The starting design is a 119-residue nanobody modelled against a UBP-type domain-containing protein. All structures and effects on binding described here are a prediction model's estimates, presumably sensible ones, and none has been measured.

Target sequence: MFHKKKQCKHFKNITNTVSPKTQGCEECEKEGNTWNSLRMCLDCGHVGCDRASSGKHAEEHFKKTKHPIMVELPEKRWSWCYIHDSYY

Starting nanobody: QVQLVESGGGVVQPGRSLRLSCAASGFTISEGFMGWYRQAPGKQRELVAYINSNSGIIRYADSVKGRFTISRDNSKNTMYLQMNSLKPEDTAVYYCARTTPGRYSKTYWGQGTQVTVSS

Residues are numbered sequentially along each chain, without an antibody numbering scheme. The nanobody's Phe33 in CDR1, Tyr37 in the framework, and Tyr50 and Asn52 in CDR2 gather around target Arg77. Its Leu47 and Arg59 meet target Glu75, while Gly32 and Asn54 hydrogen-bond to target Tyr87. In CDR3, Pro101 to Tyr104 run from target Trp78 and Tyr87, past Arg39 and Trp80, to the loop that carries Arg51. Each design below makes one edit to the parent, meaning the best design so far.

The first edit is Tyr104 to Asp in CDR3, where the tyrosine lies against target Asp50, Arg51 and Ala52. This design is a better predicted binder and becomes the parent. Asp104 forms a salt bridge with target Arg51, and binder Thr99 settles against target Arg77. The charge pairing probably outweighs the hydrogen bonds lost at binder Gly32, Asn52 and Asn54.

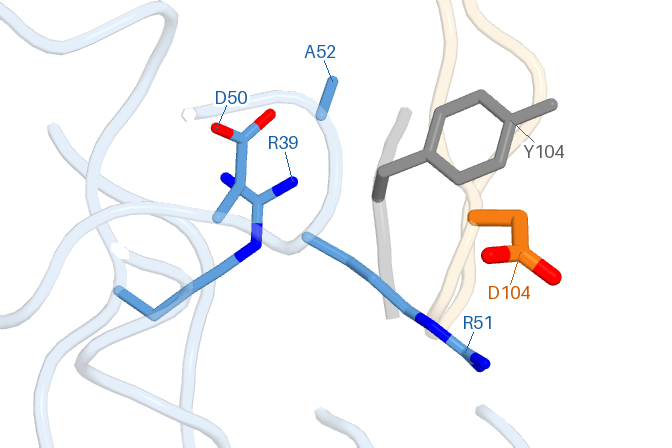
Tyr104 to Asp, with the old side chain in gray, the new one in orange, and target Arg39, Asp50, Arg51 and Ala52 in blue. The close-ups each come from a single predicted structure, whose polar contacts are dashed; a bond that most other predictions lack is treated as absent in the text.

Gly102 to Trp puts a large ring at a CDR3 position that only grazes target Arg39, Trp78, Trp80 and Tyr87. The design scores far below the parent. The model cannot place it reliably on the target, perhaps because the loop has too little room here for such bulk.

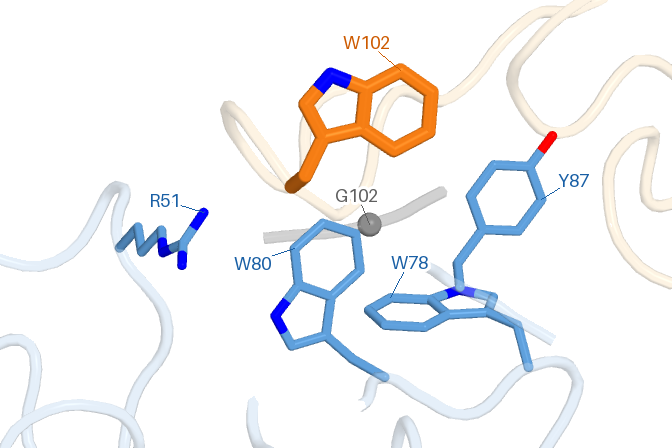
Gly102 to Trp, with target Arg51, Trp78, Trp80 and Tyr87.

In CDR1, Phe33 to Tyr adds a hydroxyl to a ring that rests on target Arg77 and Trp78. The result is a poorer predicted binder. Tyr33 keeps both contacts and adds a hydrogen bond to the backbone of Arg77. Accommodating a longer, more polar side chain may cost more than that bond returns.

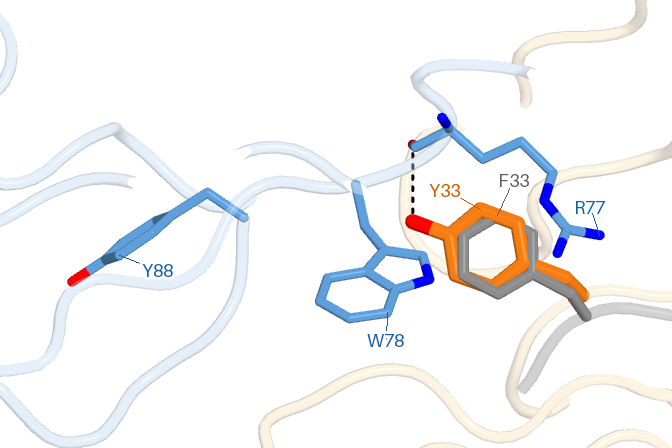
Phe33 to Tyr, beside target Arg77, Trp78 and Tyr88.

Pro101 to Leu replaces the CDR3 proline that sits against target Trp78 and Tyr87. This is a far poorer predicted binder, with no dependable placement on the target. Leucine is also nonpolar, which suggests that the site depends on proline's compact shape or its restraint of the backbone.

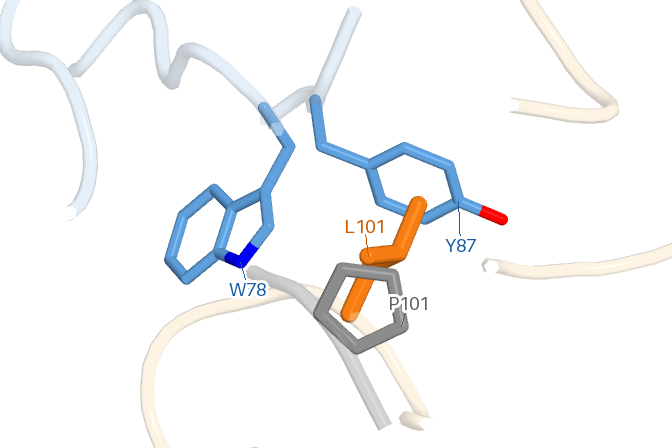
Pro101 to Leu, with target Trp78 and Tyr87.

Tyr50 to Glu puts an acid in CDR2 where a ring leans on target Arg77. The design scores below the parent. Glu50 makes a salt bridge with Arg77, while binder Arg59 loses its hydrogen bond to the backbone of target Glu75. A broad aromatic face may suit this arginine better than a carboxylate, which must shed water to pair with it.

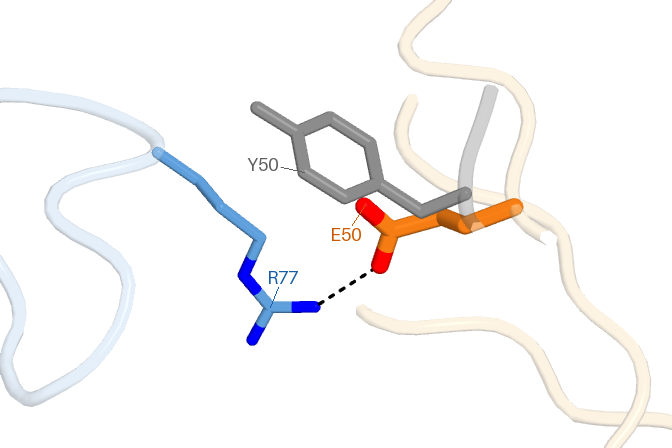
Tyr50 to Glu, next to target Arg77.

Pro101 to Glu brings a charge to the proline's contact with target Trp78 and Tyr87. It scores far below the parent, and the model finds no convincing way to seat it. A flexible acid is probably a poor partner for these aromatic rings and does less to hold the loop in shape.

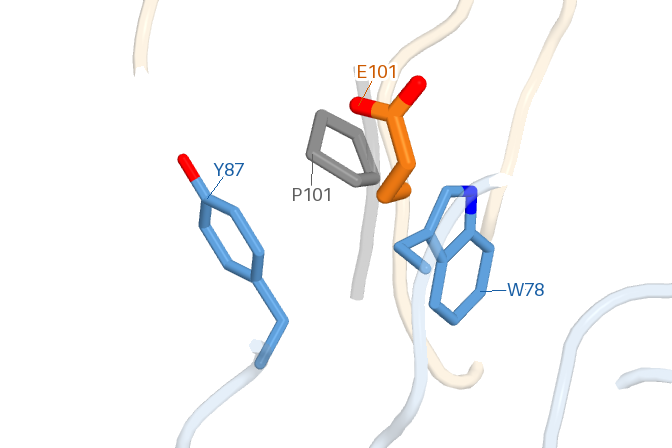
Pro101 to Glu, laid onto the parent's pose, with target Trp78 and Tyr87.

Thr99 to Tyr enlarges a CDR3 residue that both touches and hydrogen-bonds to target Arg77. The design is a much poorer predicted binder. Its placement is too uncertain to read contacts from, but several binder side chains already surround Arg77, and another ring may crowd them.

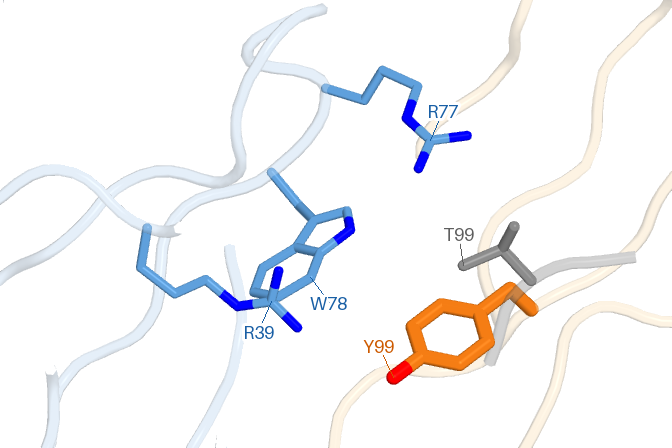
Thr99 to Tyr, with target Arg39, Arg77 and Trp78.

Gly102 to Pro stiffens the backbone where glycine brushes target Arg39, Trp78, Trp80 and Tyr87. This design scores far below the parent and yields no trustworthy complex. Glycine can adopt backbone angles that proline cannot, and the loop may need that freedom as well as glycine's small size.

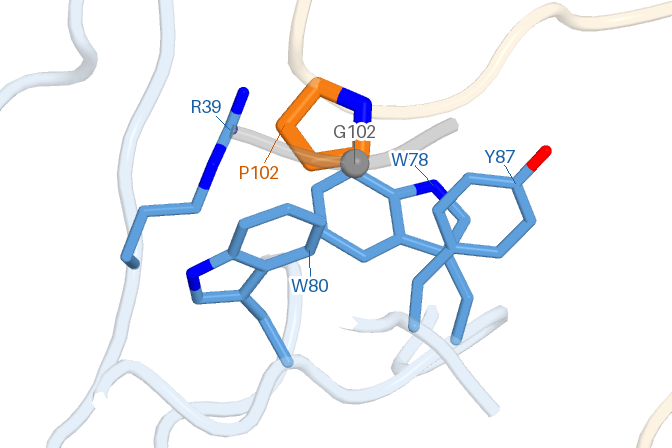
Gly102 to Pro, among target Arg39, Trp78, Trp80 and Tyr87.

Arg103 to Pro edits the neighbouring CDR3 position. The arginine lies on target Trp80 and forms a salt bridge with Asp85, while also pressing against the positively charged Arg51. The design scores above the parent and takes its place. Pro103 nestles against target Arg51, Trp80 and Tyr82, and its backbone hydrogen-bonds to Arg39 and Arg51. Elsewhere in the binder, Glu31, Asn52 and Asn54 gain hydrogen bonds, and Thr99 lets go of target Arg77. Relief of charge repulsion and a firmer loop plausibly repay the lost salt bridge.

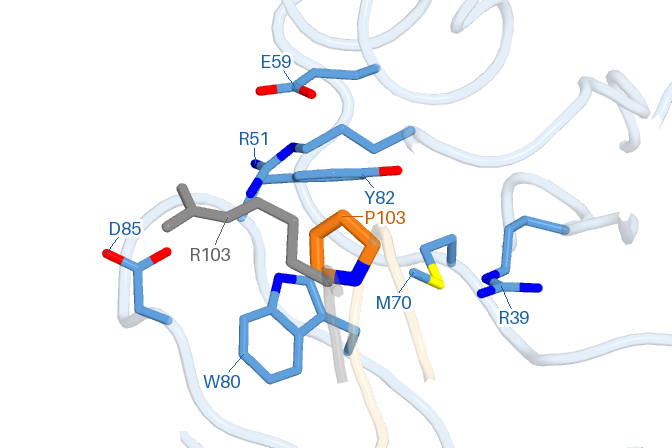
Arg103 to Pro, with target residues including Arg39, Arg51, Trp80, Tyr82 and Asp85.

Phe33 to Ile swaps the ring on target Arg77 and Trp78 for a smaller, branched side chain. This is a better predicted binder, and the edit is carried forward with Asp104 and Pro103. Ile33 touches the same two residues. Binder Gly32 and Asn54 gain hydrogen bonds to target Tyr87, and Thr99 regains its bond to Arg77, while backbone bonds from binder Glu31, Gly102 and Pro103 disappear. The smaller side chain may let the surrounding loops seat more comfortably.

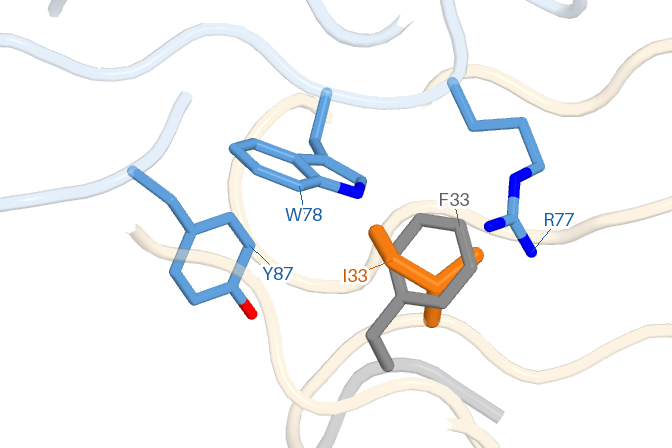
Phe33 to Ile, with target Arg77, Trp78 and Tyr87.

Pro101 to Ser tries a small polar residue where proline meets target Trp78 and Tyr87. The design scores below the parent. Serine still reaches both rings, and binder Ile33 now touches Tyr87 too. Serine probably fits the space but offers less nonpolar surface and less rigidity.

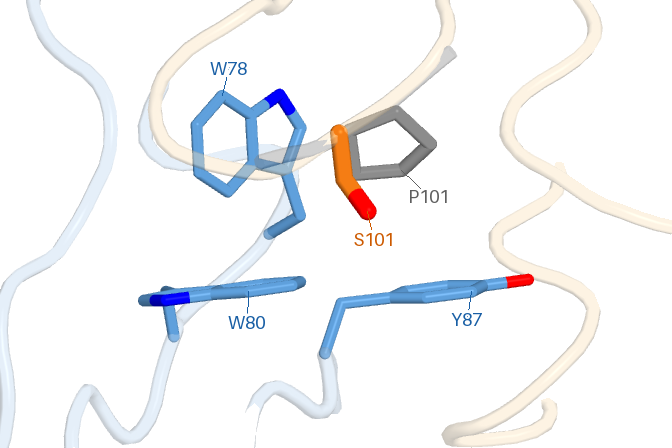
Pro101 to Ser, beside target Trp78, Trp80 and Tyr87.

Gly102 to Gln adds a flexible polar side chain where this parent only skims target Arg39, Trp78 and Trp80. It is a poorer predicted binder. Gln102 lies against target Arg51 and Trp80, and other contacts appear, but binder Asp104 loses its salt bridge with Arg51. Filling this position seems to disturb a more valuable interaction nearby.

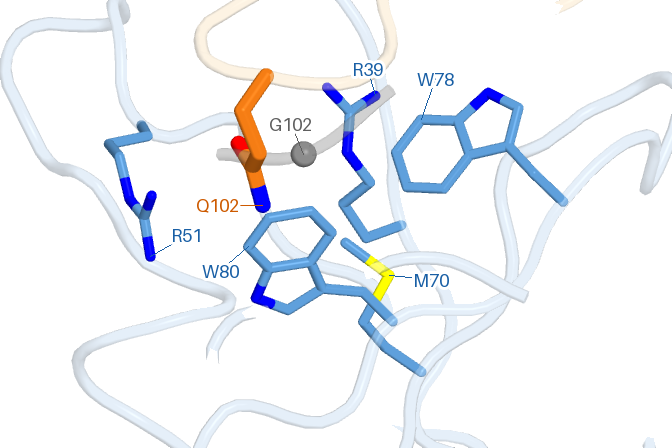
Gly102 to Gln, with target Arg39, Arg51, Met70, Trp78 and Trp80.

Pro101 to Val offers target Trp78 and Tyr87 a nonpolar residue close in size to the proline they touch. The design scores far below the parent. Valine meets both rings, so the contacts do not explain the drop. Together with leucine, glutamate and serine, it points to a need for proline's particular ring geometry.

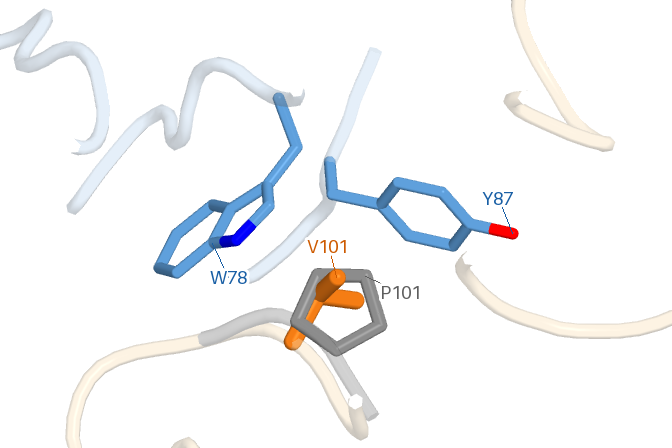
Pro101 to Val, with target Trp78 and Tyr87.

Ile33 to Trp places the largest side chain at the CDR1 contact with target Arg77 and Trp78. The result is a far poorer predicted binder. Trp33 stays on Arg77 and its backbone bonds to target Tyr87, but it leaves Trp78, and binder Thr99 no longer rests against Arg77. Gains at binder Leu47, Gly102 and Pro103 do not compensate. Size probably matters here, since isoleucine, phenylalanine and tyrosine also rank from smallest to largest.

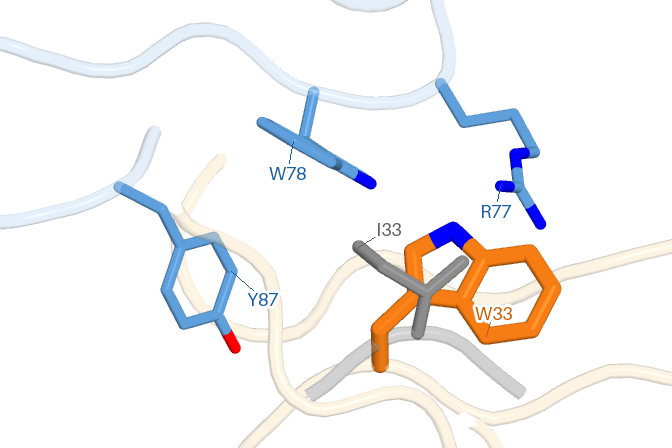
Ile33 to Trp, near target Arg77, Trp78 and Tyr87.

Glu31 to Phe changes a CDR1 residue in only glancing contact with target Tyr87. The design scores about level with the parent, which is retained. Phe31 does lie against Tyr87, but this contact may be too peripheral to add much.

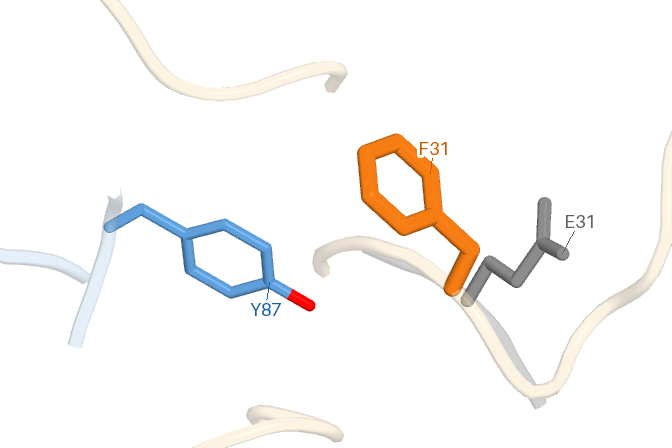
Glu31 to Phe, next to target Tyr87.

Gly102 to Tyr introduces a phenol ring at glycine's faint contact with target Arg39, Trp78 and Trp80. It scores below the parent. Tyr102 rests on Trp80 and binder Pro103 gains backbone hydrogen bonds, yet the salt bridge from Asp104 to target Arg51 breaks, as it does with glutamine. A side chain here probably forces the loop to rearrange.

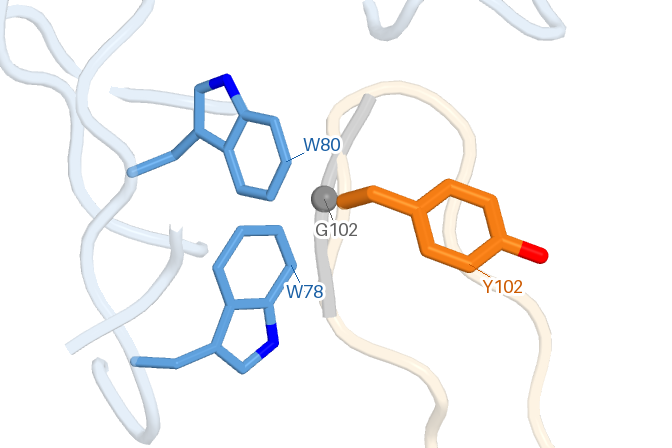
Gly102 to Tyr, with target Trp78 and Trp80.

Asn54 to Asp adds a charge in CDR2 with little change of shape. The asparagine lies against target Lys5 and Tyr87, hydrogen-bonding to the backbone of each and to the Tyr87 side chain. The design is a poorer predicted binder. Asp54 gains a salt bridge with Lys5 and keeps the other contacts, except for the bond to the Tyr87 backbone. That bond likely needs asparagine's amide, which can donate a hydrogen where a carboxylate cannot.

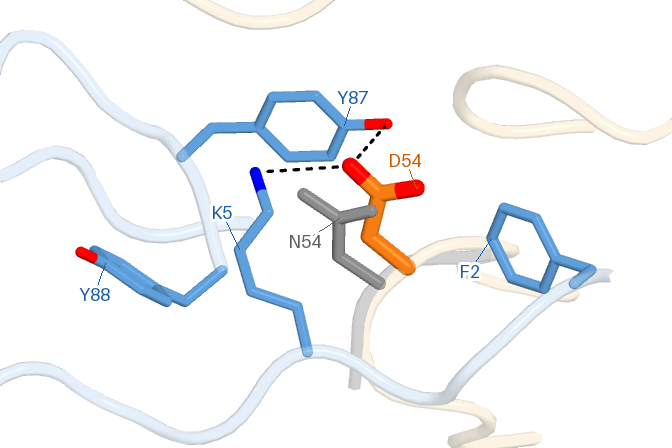
Asn54 to Asp, with target Phe2, Lys5, Tyr87 and Tyr88.

Asn52 to Tyr replaces a CDR2 amide that hydrogen-bonds to the backbone of target Arg77 and Tyr88. The design scores below the parent. Tyr52 trades those bonds for packing against target Arg77, Trp78 and Tyr88, and binder Gly32 and Asn54 lose their hydrogen bonds to Tyr87. The ring may wedge apart a closely fitted polar network.

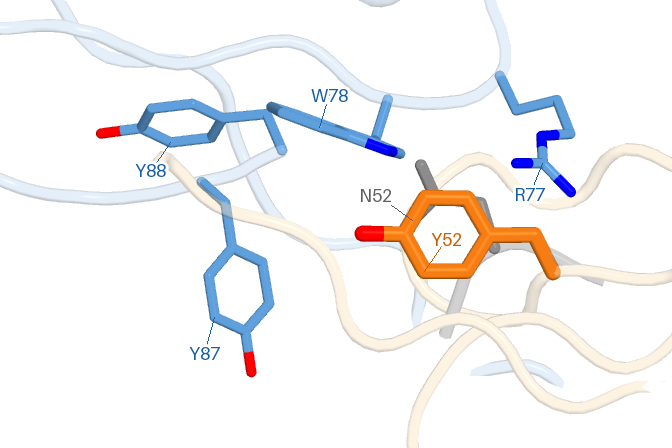
Asn52 to Tyr, among target Arg77, Trp78, Tyr87 and Tyr88.

The best design overall combines Tyr104 to Asp, Arg103 to Pro and Phe33 to Ile. It is a far better predicted binder than the start, and its interface is modelled with confidence.

Its sequence: QVQLVESGGGVVQPGRSLRLSCAASGFTISEGIMGWYRQAPGKQRELVAYINSNSGIIRYADSVKGRFTISRDNSKNTMYLQMNSLKPEDTAVYYCARTTPGPDSKTYWGQGTQVTVSS

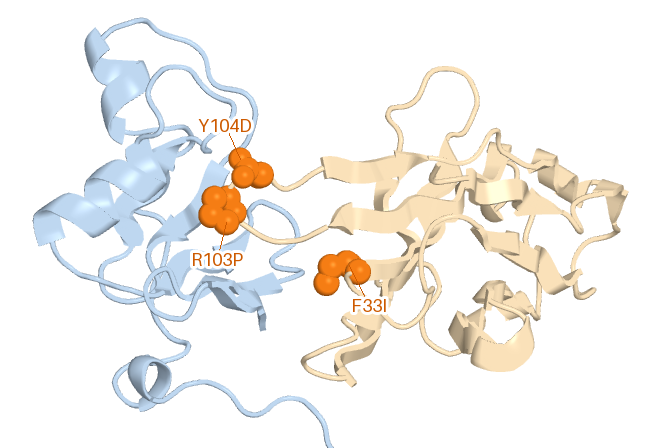
The whole final complex, with the target in pale blue, the binder in pale orange, and the side chains that differ from the start as orange spheres.

Against this target, the predictions favor a compact CDR3 with a particular backbone shape. Binder Pro101 sits on target Trp78 and Tyr87, Gly102 stays free of a side chain, Pro103 meets target Arg51, Trp80 and Tyr82, and Asp104 pairs with Arg51. Around target Arg77, they favor a modest hydrophobic residue such as isoleucine at binder position 33, tyrosine at 50 and the small, hydrogen-bonding threonine at 99. Asparagines at 52 and 54 tie CDR2 to the target's backbone.

The predictions argue against replacing Pro101 or Gly102, putting large rings at binder positions 33, 52 or 99, and holding a positive charge beside target Arg51. They also do not reward every opposite charge: acids at binder positions 50 and 54 form salt bridges yet score lower, apparently because the aromatic packing and hydrogen bonding they displace are worth more.